The starting design was a 93-residue minibinder aimed at a MarR-family DNA-binding transcriptional regulator from Bacteroidota, with two of its helices lying against the target. Every structure and outcome here was computed, so what is said about binding is a prediction that no experiment has checked.

Target sequence, possibly a single domain of the protein: MRIEDEIKQPIFKDEHQKAYINLVYTAGWLQLRQAAAFKTFGLTLPQFNILRILRGQHPLPATVALLIERMLDKTSNASRIVDRLEEKKLVTRTVCPANRRAVDIRITKAGLDLLERIEEAGVTQSSGVTQLNATELHQLNTLLDKIRSVE

Starting binder: DDDDLDDDELYDLLVEFAWRIFVPLLTKVLDNDRPGKAAAVLSFFRSFLNNIDDFDSLEDFKDFFEDFFDNQGDDDFDDEADDVFDRFFRRYR

Folding the sequences together gives this model.
Amino acid sequence: MRIEDEIKQPIFKDEHQKAYINLVYTAGWLQLRQAAAFKTFGLTLPQFNILRILRGQHPLPATVALLIERMLDKTSNASRIVDRLEEKKLVTRTVCPANRRAVDIRITKAGLDLLERIEEAGVTQSSGVTQLNATELHQLNTLLDKIRSVE
Amino acid sequence: DDDDLDDDELYDLLVEFAWRIFVPLLTKVLDNDRPGKAAAVLSFFRSFLNNIDDFDSLEDFKDFFEDFFDNQGDDDFDDEADDVFDRFFRRYR
């Protein structure tokens, strides 16, 4: 569906305005599609992201501070997300023996198995751009990089 | 008042509500020729999805929405954003 139809505006001021709004709309649309895909596995986007970070550390634990450091969006409340994952038995939380003010967070076998199912389903690979062929993807990447190439 | 939504129903409602606000807000950006506000609208939607675990009710979402746009420093756009929110919320009631 064309951007004019999506935002119910048949006429843009010019192609610069149209491209800017189209990029913003499409970024939001892709995030929404990704969220819907992870919901089919019982996860929110931030929950999935924390599970991936913990898998990258497995079998070593992570602290909340490490999770915040590696999260893409620093505004997220990592501690509350960990609470949700613990309720789902996808992570465990223990007091760090070496530092009683720290908490060790580890992904469980259930969490690892869930991530494997998500990978087998191809949800993370599809990011919502599978409608484009290789030539179109290359052109898109070139144009997106050009937009950020300010002289 | 019939707030007997389970977690899945609340999630679906919040996501639908946020998306239905996101689209009209982009239209308001165009109407007011404020291209910088398109980035703010996307940032709101992205921040919503990244903070979705913090919401236990529509009231939590409303507070998040109001706090986000209050911090943008544009009273006219804030008023327009509030109008979009209230129109959709009234329809839900």

The binder's first helix laid W19, F22, V23, L26 and L30 along a largely nonpolar stretch of the target running from I7 to L32, while the binder's D12 and D33 formed salt bridges with the target's K39 and K13. The second helix set P35, A38, L42, F45 and L49 against target residues including Y20, A27, G28 and Q31. At its far end the interface turned polar, with the binder's D53 hydrogen bonding to the target's T44 and Q47, and D56, in the following loop, pairing with the target's R80 and R84.

The first trial combined F22->L and L26->D, and predicted affinity stayed about level. F22 had rested on the target's Y25 and G28, and L26 on its V24 and Y25, but neither replacement kept a steady contact. The binder shifted, and its V23 moved from the target's I7 to Y25. That rearrangement may have made up for the losses, but the starting design remained the baseline.

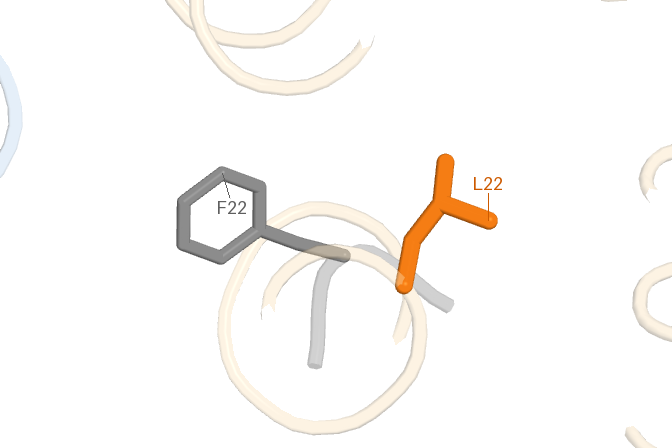
F22->L, with the old binder laid onto the new pose and no target residue near enough to draw; close-ups show the old side chain in gray, the new one in orange and target residues in blue. Dashes in these pictures mark polar contacts in a single prediction; the text counts only contacts that most of the models share.

Trial 2 tested V23->I, and predicted affinity fell sharply. The valine had touched the target's I7, whereas the isoleucine variant could not be placed on the target with confidence. The extra carbon may have crowded a snug site, though there were no reliable new contacts to confirm it.

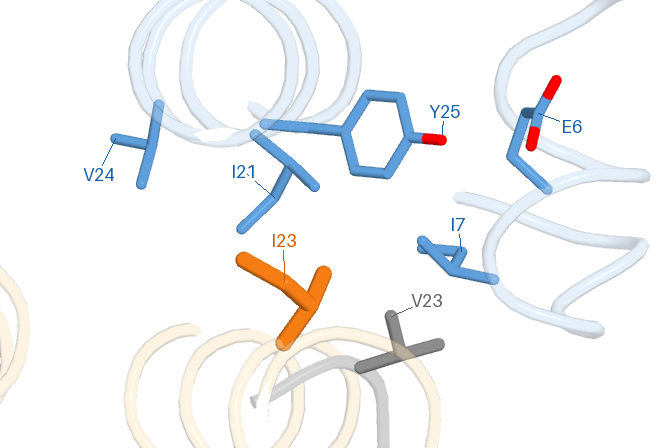
V23->I beside the target's E6, I7, I21, V24 and Y25.

With D56->E in trial 3, predicted affinity dropped steeply. The aspartate had formed salt bridges with the target's R80 and R84, and the variant had no dependable binding arrangement. Glutamate carries the same charge on a longer, more flexible arm, so charge alone was apparently not enough.

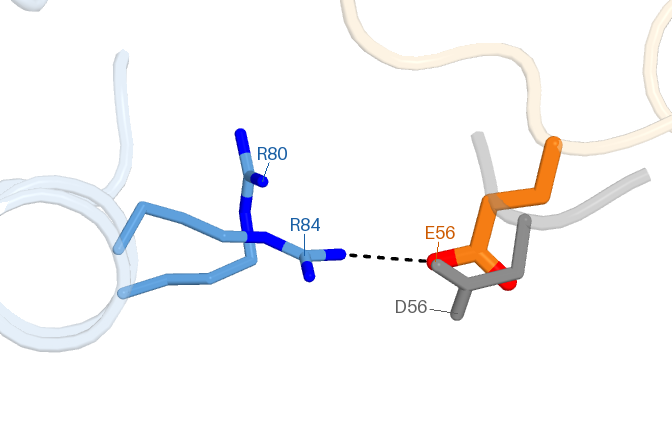
D56->E with the target's R80 and R84.

Trial 4 paired L42->F with N51->K and left predicted affinity essentially unchanged. The leucine had met the target's A27, and the phenylalanine spread onto G28 and Q31 as well. The lysine kept the asparagine's hydrogen bond to the target's T75 and also lay against D73. The added contact brought no clear benefit, and neither swap was kept.

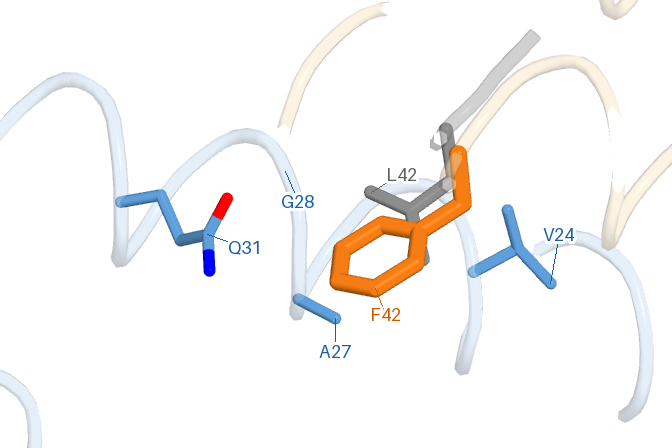
L42->F near the target's V24, A27, G28 and Q31.

In trial 5, D54->E caused a large fall in predicted affinity. The aspartate had only grazed the target's N77 and R80. The glutamate hydrogen bonded to the target's T44 and Q47 and touched P46, but the binder had moved: its Y11 left the target's K39 and T44, and its D12 lost the salt bridge to K39. The local gains seem to have cost a better overall fit.

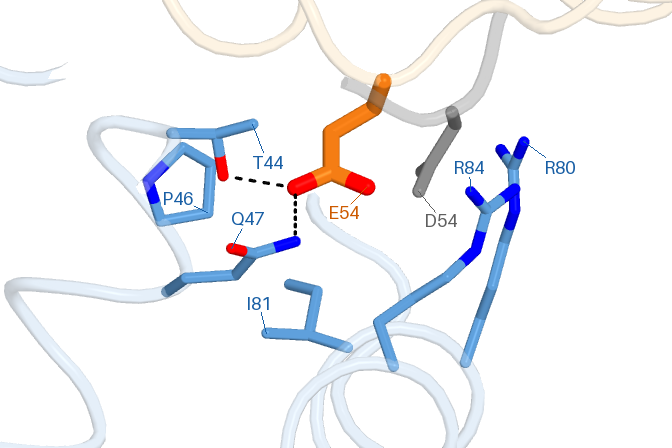
D54->E, with the old binder laid onto the new pose, among the target's T44, P46, Q47, R80, I81 and R84.

Trial 6 made the swap D56->N, and predicted affinity plunged. Asparagine is about the size of aspartate but has no charge to offer the target's R80 and R84, and no trustworthy model of the complex emerged. Together with the glutamate result, this suggested that the position needed both a negative charge and a short side chain.

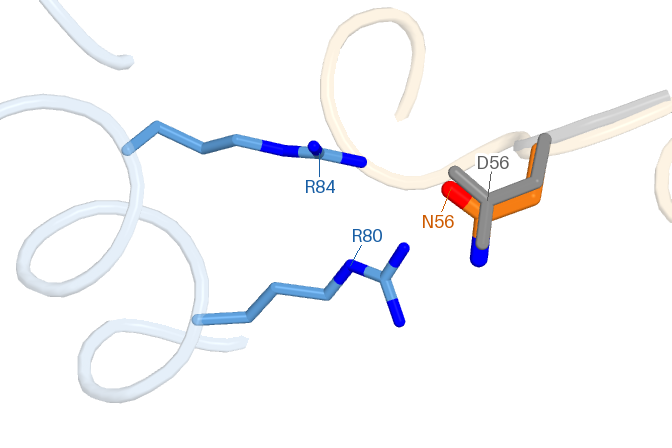
D56->N, with the variant laid onto the earlier design's pose, next to the target's R80 and R84.

Trial 7 brought in L42->Y and F45->T, and predicted affinity fell. The tyrosine extended the leucine's contact from the target's A27 to G28 and Q31, just as phenylalanine had. F45 had covered the target's G28 and L32, but threonine reached only L32, and the binder's W19 also came away from G28. Glycine leaves a flat surface that a ring can cover well, so shrinking F45 was a plausible cause, although the tyrosine could have contributed.

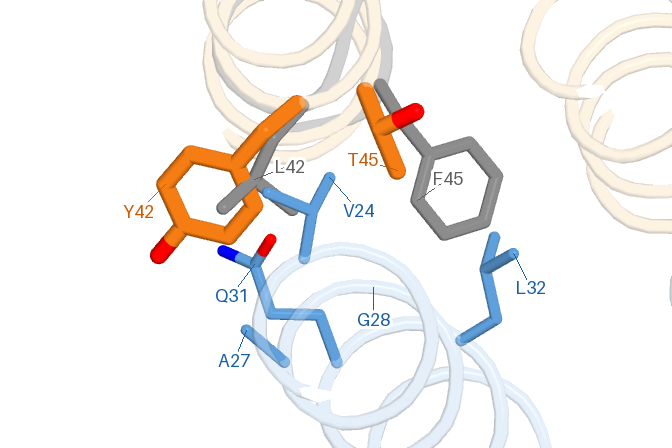
L42->Y and F45->T against the target's V24, A27, G28, Q31 and L32.

In trial 8 the swap was L49->F, and predicted affinity rose. The leucine had touched the target's Q31 and L45, while the phenylalanine lay across its Q31, L32 and A35. The broader ring probably buried more of this mostly nonpolar patch. The design with F49 became the baseline.

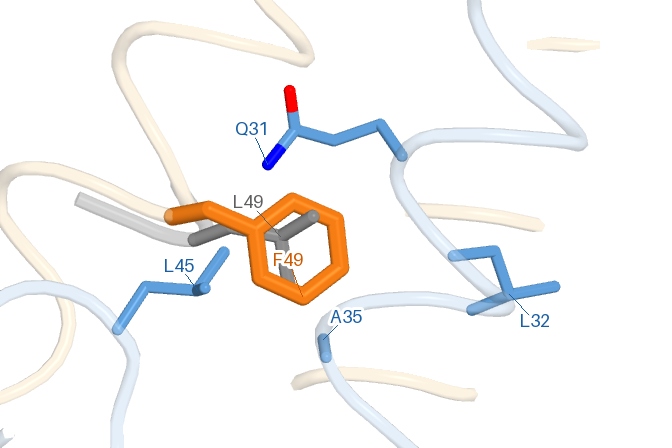
L49->F with the target's Q31, L32, A35 and L45.

Trial 9 joined D33->E to F49->V, which sent predicted affinity far below the baseline. D33 had by now only brushed the target's K13, whereas F49 was seated on Q31, L32 and A35. The variant's position on the target was too uncertain to give new contacts. Valine may have been too small to cover the patch, consistent with phenylalanine outdoing leucine, but the two swaps were not separated.

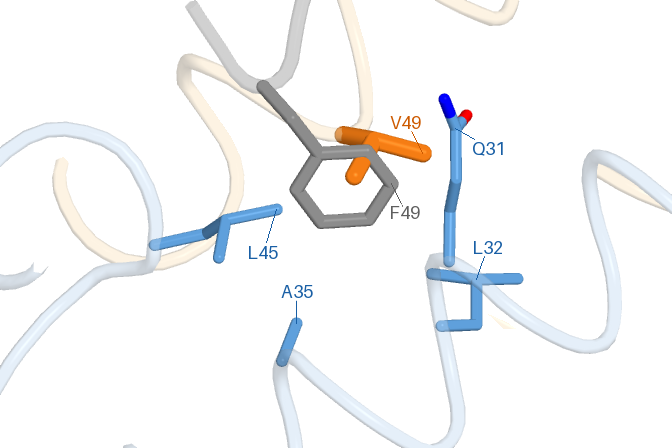
F49->V facing the target's Q31, L32, A35 and L45.

Trial 10 introduced W19->N and L30->E, and the fall in predicted affinity was severe. The tryptophan had spanned the target's Y25, G28, W29 and L32, of which asparagine retained only L32. The leucine had nestled against the target's F12, Q17 and I21, where glutamate found no lasting partner. Both swaps put polar groups where there had been hydrophobic packing, and either could have done the damage.

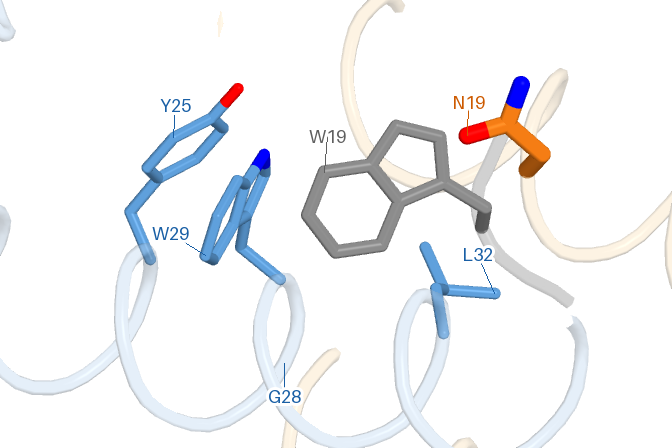
W19->N by the target's Y25, G28, W29 and L32.

When trial 11 combined L30->V and D31->Q, predicted affinity rose. The valine kept the leucine's contacts with the target's F12 and I21 and traded Q17 for Q9. D31 had made no steady contact, and the glutamine only skimmed the target's Q9. Backbone hydrogen bonds from the binder's P35 and D53 to the target's Y20 and R80 disappeared, so the contacts offered no simple explanation. A more compact fit or the removal of a charge might have helped. Both swaps joined F49 in the baseline.

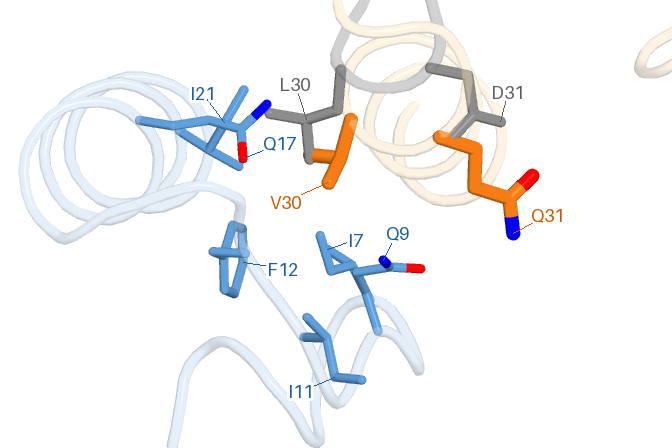
L30->V and D31->Q with the target's I7, Q9, I11, F12, Q17 and I21.

Predicted affinity hardly moved with D54->N in trial 12. In this baseline the aspartate touched the target's N77 and made a backbone hydrogen bond with R80, while the asparagine only glanced off T75, N77 and R80. The binder's D53 regained its own backbone bond to R80. Charge seemed to matter less at position 54 than keeping the side chain short, and the baseline stayed as it was.

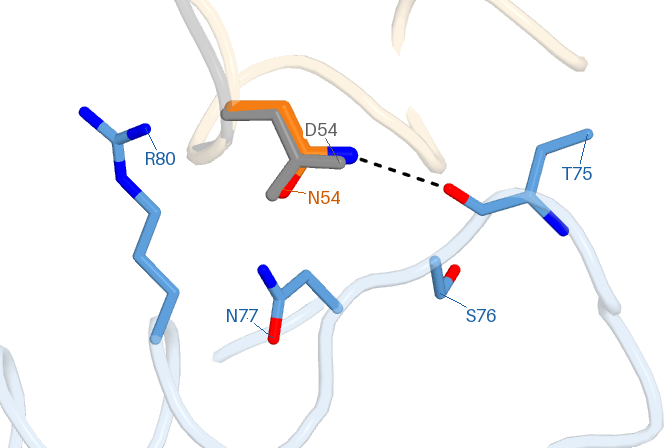
D54->N near the target's T75, S76, N77 and R80.

Trial 13 tested W19->M with D54->Y, and predicted affinity fell a long way. Of the tryptophan's partners on the target, Y25, W29 and L32, methionine held only L32. The tyrosine added contact with the target's S76 to the aspartate's N77 and R80, and hydrogen bonded to the backbone of N77. Those gains did not compensate, and either the lost tryptophan or the extra bulk at position 54 may have been responsible.

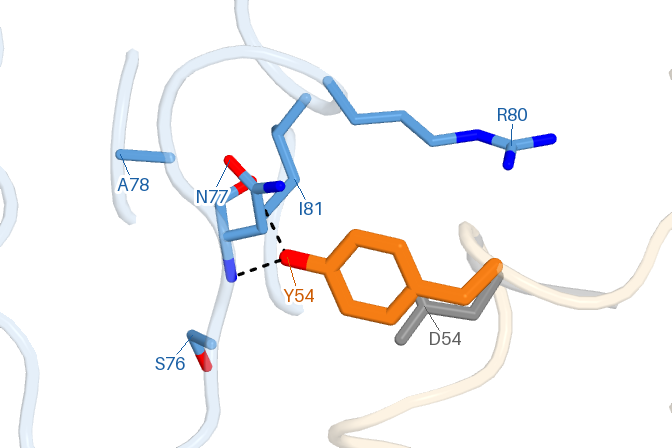
D54->Y among the target's S76, N77, A78, R80 and I81.

Trial 14 changed only W19->H, and predicted affinity dropped heavily. Histidine kept the target's L32 but lost Y25 and W29, as asparagine and methionine had. This time the effect could be assigned to position 19. A smaller, more polar ring apparently could not replace tryptophan's broad face against the target's aromatic residues.

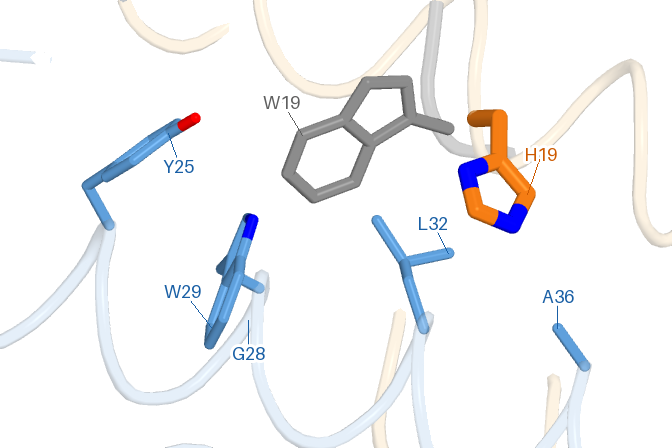
W19->H with the target's Y25, G28, W29, L32 and A36.

Trial 15 paired V23->P with P35->L, and predicted affinity declined. The proline preserved the valine's contact with the target's I7, and the leucine extended position 35 from the target's Y20 to Q17 and I21. The binder's L26 left the target's V24 for I7 and I21. A proline within the first helix could have distorted it, though neither swap was tested alone.

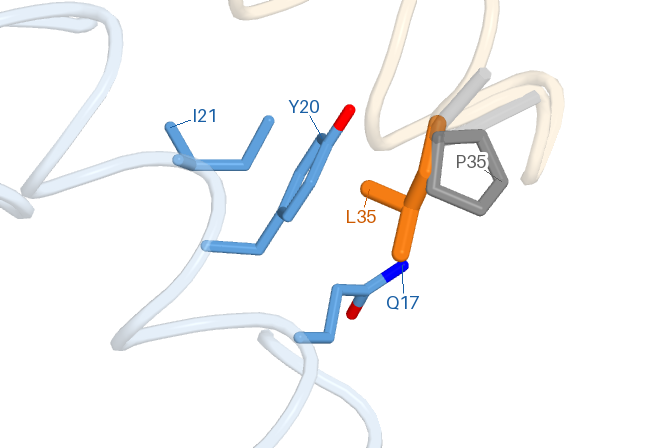
P35->L against the target's Q17, Y20 and I21.

The best design overall came from trial 11, carrying L49->F, L30->V and D31->Q. Its predicted affinity was above that of the start, and its interface was modelled with confidence.

Final binder: DDDDLDDDELYDLLVEFAWRIFVPLLTKVVQNDRPGKAAAVLSFFRSFFNNIDDFDSLEDFKDFFEDFFDNQGDDDFDDEADDVFDRFFRRYR

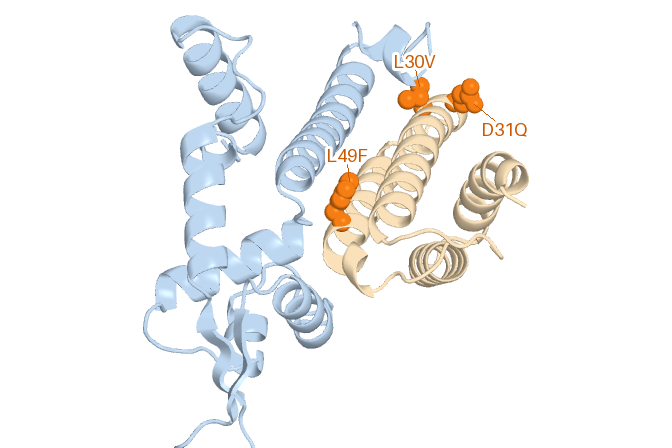
The whole final complex, with the target in pale blue, the binder in pale orange and the side chains that differ from the start as orange spheres.

For this target, the predictions favor large aromatic side chains along its central helix: tryptophan at binder position 19 against the target's Y25, W29 and L32, phenylalanine at 49 over Q31, L32, A35 and L45, and probably phenylalanine at 45 over G28. Toward the target's I7, F12 and I21 they favor compact nonpolar residues, with valine at binder positions 23 and 30, the latter supported only in combination with glutamine at 31.

At the polar end, they favor aspartate at binder position 56 for the target's R80 and R84, and a short aspartate or asparagine at 54. The binder's D53 and D12 also held polar contacts in the best design, though neither was varied. The swaps to avoid are those that shrink W19, lengthen V23, D54 or D56, or neutralize D56. Extra contact at a single position was a poor guide, since several swaps that touched more of the target came with level or lower predicted affinity.